The target is the sensory transduction protein LytR from Bacteroides ovatus.

Target sequence: MTTAPKLEQLLEYLGGAVPTPHYRERFLVSRKDEYITIEVQNVCFIHSQQNITRLYLTDGTSATIPYTLDQLEKEMNPASFFRANRQHMIQVRHIKKVSNWFNYKLKVEMNGYPQEEILISREKAATFKKWLDK

Starting nanobody, numbered sequentially rather than by an antibody scheme: DVQLVESGGGLVQPGGSLRLSCAASGDLKGIVAIGWYRQAPGKQRELVATIIYGIRKLYADSVKGRFTISRDNAKNTVYLQMNSLRPEDTAVYYCNAIKPTDGGSEDDYWGQGTLVTVSS

This is the structural model for those sequences.
Amino acid sequence: MTTAPKLEQLLEYLGGAVPTPHYRERFLVSRKDEYITIEVQNVCFIHSQQNITRLYLTDGTSATIPYTLDQLEKEMNPASFFRANRQHMIQVRHIKKVSNWFNYKLKVEMNGYPQEEILISREKAATFKKWLDK
Amino acid sequence: DVQLVESGGGLVQPGGSLRLSCAASGDLKGIVAIGWYRQAPGKQRELVATIIYGIRKLYADSVKGRFTISRDNAKNTVYLQMNSLRPEDTAVYYCNAIKPTDGGSEDDYWGQGTLVTVSS
């Protein structure tokens, strides 16, 4: 009597090769005793300081979220979001301009946040430029 | 309009344990994060552990597996259980709360701190 491989074993093998079909579409955040949703297209950039992560929104407001940039890198659409550095993840539609910076770095200015200094390292600069040119 | 009072600090030998308490009072509605930071002499204040939206726990890598944050909602108190303490854990430990403002930003509220010394 021969047994075929279990269906669960085959599905697990195939599932490991299947790409994730969905990216995060929104965040649930708190405002004064209310919960609101933030659609990801309204996120200008995401900033993390010592693992406290904040969304910075196109309307000039901000909100703390319970995720790290490392977690978000797996959840956000890579066609729209780029991990600029340890502290910043940026959305392409809200980039105002990109400038050369000291030591072969790039500086990214986001719409509505001219005071936020977002730098791309020399090592990431070519990858970032290729990401922008799609 | 948020007041935070820490307690439970003290002197402990390496490998020992302490439990810190943070009692919160005042206008606590709308707090999005509450937890612990620490500052060693001559160093910047750093996150230790926090509870975000009452359910998600984040830990600094240096304390993961040794420290546990918990909350007693009935007492409005947040605890930090510190096990397997090391000399590098010596610091003043501060309770912190993050609360949204009416203007769409967020404010930080801080306690006065409690000293933890880990030494032989």
């Amino acid at each position: 009597m021969t047994t075929a491989p279990k269906l669960e074993q085959l599905l697990e093998y195939l599932g490991g090769a299947v790409p994730t079909p969905h990216y995060r579409e929104r965040f649930l955040v708190s405002r004064k005793d209310e919960y609101i949703t933030i659609e990801v297209q309204n996120v200008c950039f995401i900033h993390s300081q010592q693992n406290i992560t904040r969304l910075y929104l196109t309307d000039g407001t901000s909100a703390t979220i319970p995720y790290t940039l490392d977690q978000l890198e797996k959840e956000m659409n890579p066609a729209s979001f780029f991990r600029a550095n340890r502290q910043h993840m940026i959305q392409v539609r809200h980039i105002k301009k990109v400038s050369n910076w000291f030591n072969y770095k790039l500086k990214v200015e986001m719409n509505g946040y001219p005071q936020e200094e977002i730098l791309i390292s020399r090592e990431k600069a070519a990858t970032f430029k290729k990401w922008l040119d799609k | 309009d948020v007041q935070l009072v820490e307690s439970g600090g003290g002197l402990v030998q390496p490998g020992g344990s302490l439990r810190l308490s943070c009692a919160a009072s005042g206008d606590l509605k709308g707090i999005v994060a509450i937890g612990w930071y620490r500052q060693a002499p001559g160093k910047q204040r750093e996150l230790v552990a926090t509870i975000i939206y009452g359910i998600r726990k984040l830990y600094a890598d240096s304390v993961k597996g040794r420290f546990t944050i918990s909350r007693d909602n009935a007492k409005n108190t947040v605890y930090l259980q510190m096990n397997s303490l090391r000399p590098e854990d010596t610091a003043v430990y501060y309770c912190n709360a993050i609360k949204p403002t009416d203007g769409g930003s967020e404010d930080d509220y801080w306690g006065q701190g409690t000293l933890v010394t880990v030494s032989s």

Every structure here is computed, and every verdict on binding comes from a prediction of the interface, not from a measurement.

Q: Round 1 tests Glu106→Tyr in the binder's CDR3, with the starting design as the reference. What happens?

A: The variant is predicted to bind more weakly. Glu106 forms a salt bridge with target Arg54, rests against Ala63 and Thr64, and hydrogen-bonds to both the backbone and side chain of Thr64. With tyrosine, the binder cannot be placed reliably. A bulky, neutral ring probably cannot replace a carboxylate in this network.

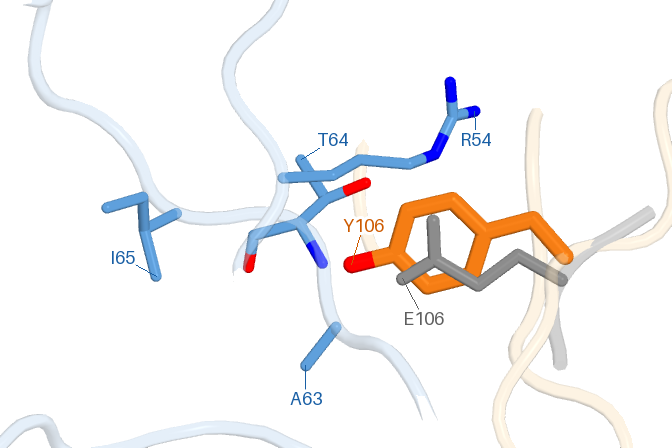
Glu106→Tyr, overlaid on the reference pose, with the old side chain gray, the new one orange, and target Arg54, Ala63 and Thr64 blue. Throughout, dashed lines are the polar contacts of just the one model drawn; some don't hold up in repeat predictions, and the text doesn't count them.

Q: How does Tyr53→Phe, in the binder's CDR2, fare in round 2?

A: It is predicted to impair binding severely. Tyr53 lies against target Val29, Ser30 and Pro66 and hydrogen-bonds to the backbones of Ser30 and Thr64. Phenylalanine keeps the ring but lacks the hydroxyl, and the modelled complex becomes uncertain, suggesting that those hydrogen bonds help anchor the binder.

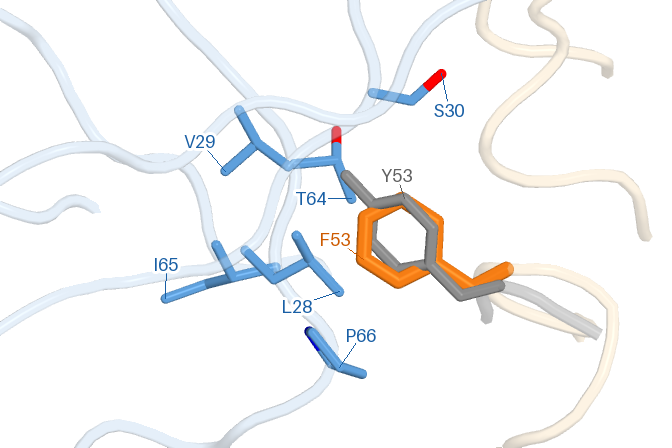
Tyr53→Phe beside target Val29, Ser30, Thr64 and Pro66.

Q: Round 3 makes Pro100→Tyr in the binder's CDR3. What is the effect?

A: This design is predicted to bind far more weakly. Pro100 only grazes target Ser30, Arg31 and Lys32, and the tyrosine variant has no dependable docking. There may be too little room for a large ring beside this stretch of the target.

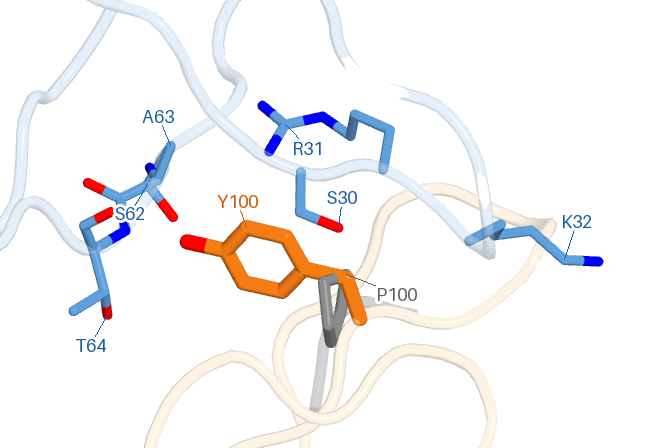
Pro100→Tyr, overlaid on the reference pose, near target Ser30, Arg31 and Lys32.

Q: What follows from Gly104→Tyr, also in the binder's CDR3, in round 4?

A: The mutation is predicted to impair binding. Gly104 makes a backbone-to-backbone hydrogen bond with Ser62, in a target strand. The variant's placement is unclear, but a large side chain may hinder the close approach or loop shape that glycine allows.

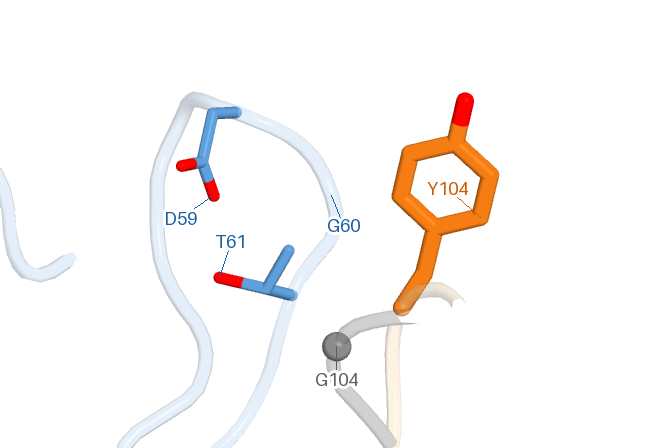
Gly104→Tyr with target Asp59, Gly60 and Thr61.

Q: Round 5 brings Val32→Ala to the binder's CDR1. How does it compare?

A: The alanine variant is predicted to bind much more weakly. Val32 has only marginal contact with target Ser30 and Thr64, yet shortening it leaves no trustworthy model of the complex. The contacts do not explain so large a loss; valine may support the neighbouring binder loops.

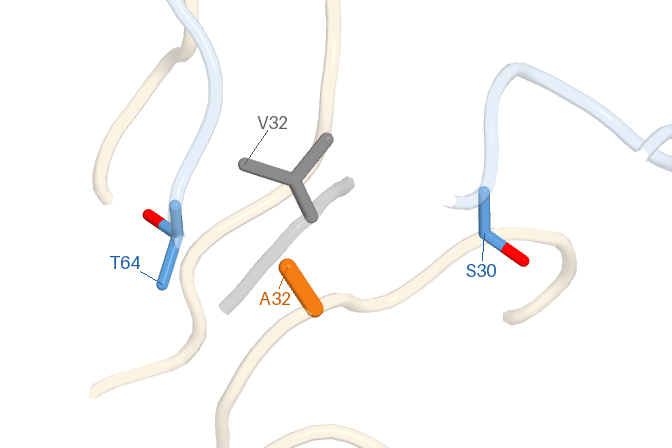
Val32→Ala next to target Ser30 and Thr64.

Q: In round 6, what does Glu106→Asp do in the binder's CDR3?

A: It is predicted to impair binding. Aspartate keeps the charge but is one carbon shorter, and no convincing arrangement emerges for it. Reaching both target Arg54 and Thr64 seems to require glutamate's length as well as its carboxylate.

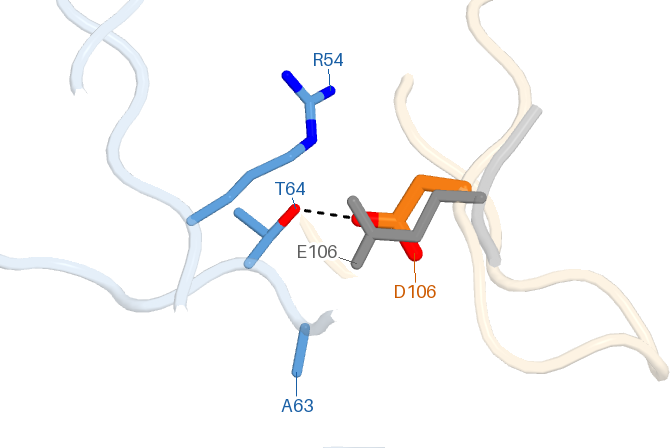
Glu106→Asp with target Arg54, Ala63 and Thr64.

Q: Round 7 tests Pro100→Ser in the binder's CDR3. What happens?

A: Serine is predicted to improve binding, and this design becomes the reference. Where proline merely brushes the target, Ser100 hydrogen-bonds to the backbones of target Ser30 and Lys32 and to the side chain of Ser30. Taken with the tyrosine result, this suggests a tight space suited to a small polar residue.

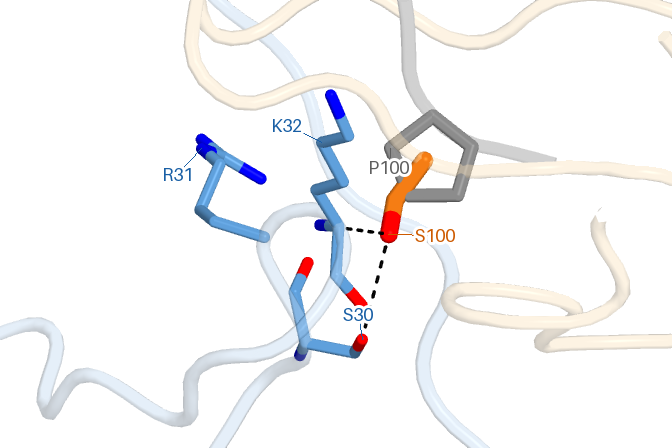
Pro100→Ser beside target Ser30, Arg31 and Lys32.

Q: How does Ile98→Leu, in the binder's CDR3, fare in round 8?

A: The variant is predicted to bind far more tightly and becomes the reference, with Ser100 retained. Ile98 skims target Ile52, Arg54 and Thr64, whereas Leu98 settles against Thr64. Binder Ser100 also gains packing against target Ser30. Since the two side chains are the same size, the benefit probably comes from shape: branching farther from the backbone may let the loop sit better.

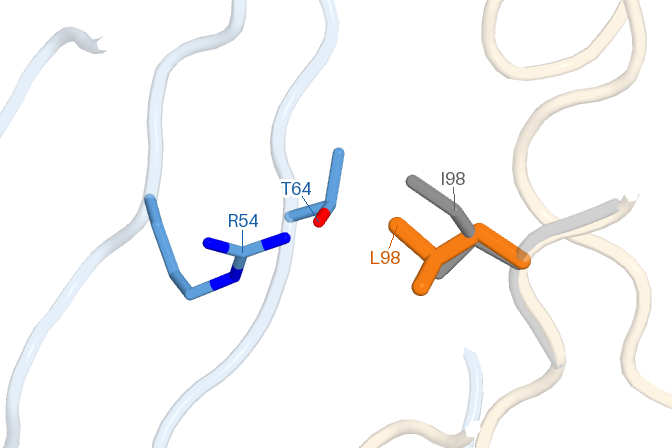
Ile98→Leu, with the earlier binder overlaid on the new pose, near target Arg54 and Thr64.

Q: Round 9 makes Leu98→His at the same binder position. What is the effect?

A: Histidine is predicted to impair binding, so leucine stays. The packing against target Thr64 disappears, and His98 makes only glancing contact with target Ile52 and Arg54. A flat, polar ring apparently fits less well than a branched aliphatic chain.

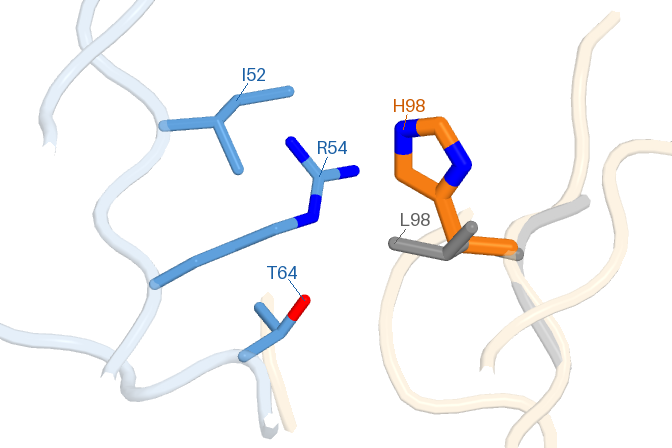
Leu98→His among target Ile52, Arg54 and Thr64.

Q: What follows from Arg56→Ile, in the binder's CDR2, in round 10?

A: The binder is predicted to bind far more weakly. In the reference, Arg56 hydrogen-bonds to the backbone of target Asn51 and leans on Pro66, linking two target loops. The isoleucine variant cannot be positioned with any certainty. Its short, nonpolar side chain cannot donate that hydrogen bond and probably lacks the reach to span the loops.

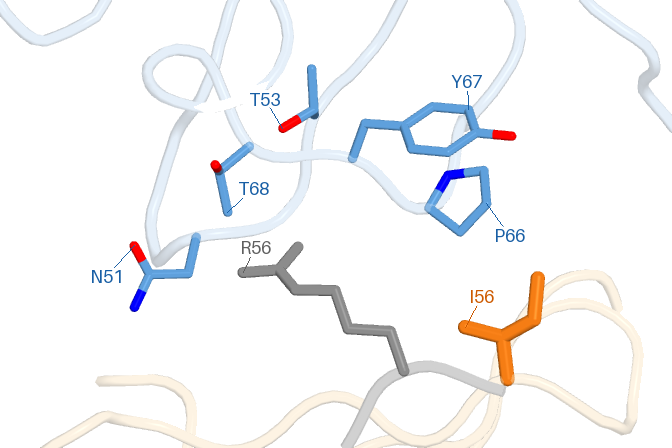
Arg56→Ile with target Asn51, Pro66 and Tyr67.

Q: Round 11 brings Leu58→Val to the binder's CDR2. How does it compare?

A: This variant is predicted to bind more tightly, and Val58 joins Leu98 and Ser100 in the reference. Leu58 presses against target Asn51, while valine hardly reaches Gln50 or Asn51. Nearby, binder Ile52 gains packing against the target's own Ile52, and binder Arg56 adds a hydrogen bond to the side chain of target Asn51. Binder Leu98, however, loses its close contact with target Thr64. The smaller residue may help indirectly, by giving its neighbours room.

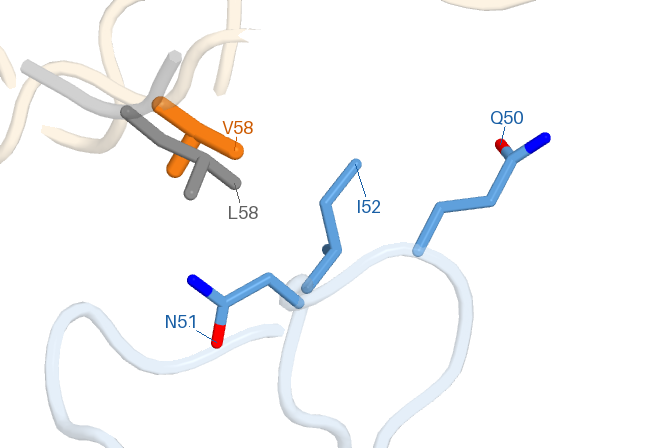
Leu58→Val near target Gln50, Asn51 and Ile52.

Q: In round 12, what does Tyr53→Gln do in the binder's CDR2?

A: It is predicted to impair binding greatly. Glutamine keeps tyrosine's hydrogen bonds to the backbones of target Ser30 and Thr64 and its contact with Pro66, but no longer lies against Ser30. Binder Ser100 loses its packing and side-chain hydrogen bond with target Ser30, and binder Gly30 loses a backbone hydrogen bond with target Lys32. A new salt bridge from binder Asp102 to that lysine does not compensate. Alongside the phenylalanine result, this implies that both ring and hydroxyl matter.

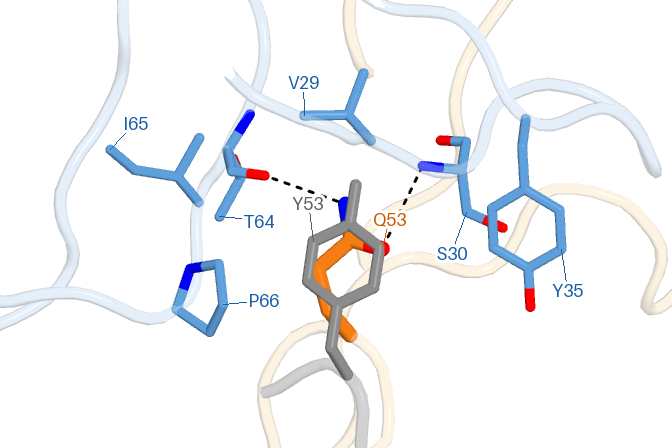
Tyr53→Gln beside target Val29, Ser30, Thr64 and Pro66.

Q: Round 13 tests Tyr53→Asn at the same binder position. What happens?

A: This design too is predicted to bind much more weakly. Of tyrosine's contacts, asparagine retains only the one with target Pro66, and binder Ser100 again loses its packing and side-chain hydrogen bond with target Ser30. Asparagine is polar, but seems too short to reach the target backbone or fill the ring's space.

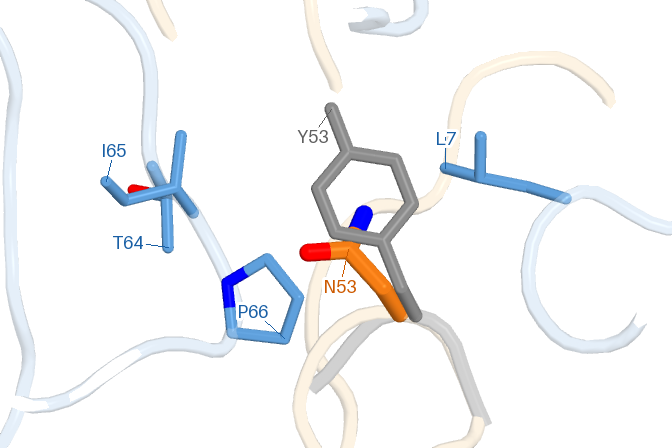
Tyr53→Asn, with the earlier binder overlaid on the new pose, near target Thr64, Ile65 and Pro66.

Q: How does Leu98→Phe, in the binder's CDR3, fare in round 14?

A: Phenylalanine is predicted to impair binding. In this reference Leu98 lightly touches target Arg54 and Thr64, and Phe98 is similarly loose against target Ile52 and Arg54. Binder Ser100 even gains a backbone-to-backbone hydrogen bond with target Lys32, so the contacts do not readily explain the loss. As with histidine, a rigid ring may suit the space poorly.

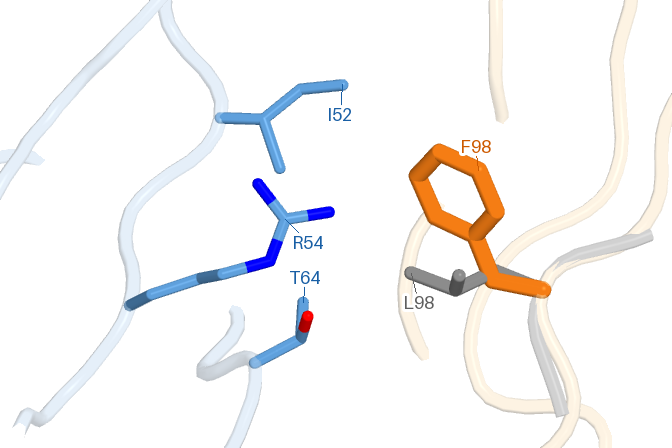
Leu98→Phe among target Ile52, Arg54 and Thr64.

Q: Round 15 makes Arg56→His in the binder's CDR2. What is the effect?

A: The mutation is predicted to impair binding sharply. Histidine still meets target Pro66 but loses both of arginine's hydrogen bonds to Asn51. The rest of the interface shifts too. Binder Ile52 trades target Ile52 for Thr64, binder Val32 gains contact with that threonine, and binder Leu47 gains a backbone hydrogen bond to target Gln50. Binder Tyr53 and Ser100 each lose a hydrogen bond to target Ser30. Arginine's long reach to target Asn51 may help keep the whole binder aligned.

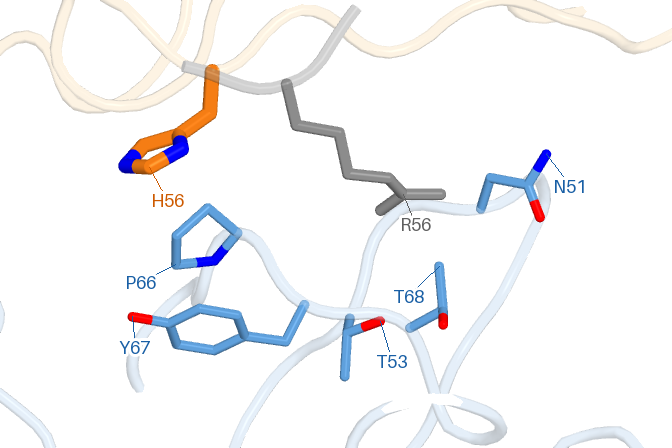
Arg56→His with target Asn51, Pro66 and Tyr67.

The best design overall is the reference from round 11. It carries Leu58→Val, Ile98→Leu and Pro100→Ser, has a confidently modelled interface, and is predicted to bind far more tightly than the start.

Final sequence: DVQLVESGGGLVQPGGSLRLSCAASGDLKGIVAIGWYRQAPGKQRELVATIIYGIRKVYADSVKGRFTISRDNAKNTVYLQMNSLRPEDTAVYYCNALKSTDGGSEDDYWGQGTLVTVSS

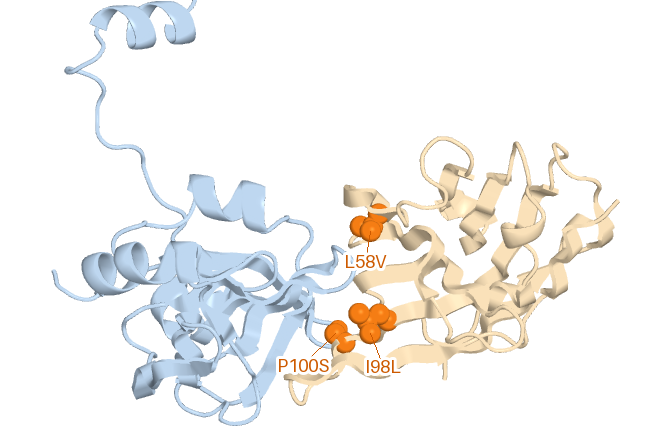
The final complex, with the target pale blue, the binder pale orange, and binder Val58, Leu98 and Ser100 as orange spheres.

The predictions favor a binder that hydrogen-bonds to this target's exposed backbone with side chains of closely matched length and shape. In CDR2, that means a hydroxyl-bearing ring, Tyr53, against target Ser30, Thr64 and Pro66, and a long donor, Arg56, spanning target Asn51 and Pro66. In CDR3, it means a small polar Ser100 beside target Ser30 and Lys32, Gly104 pairing with target Ser62, and a long acidic Glu106 reaching target Arg54 and Thr64.

Around these anchors, the predictions prefer aliphatic residues in the binder: Val32, Val58 and Leu98 all matter despite their light contacts. They disfavor the rings tried at binder positions 56, 98, 100, 104 and 106, shorter side chains at 32, 56 and 106, and giving up either the ring or the hydroxyl of Tyr53.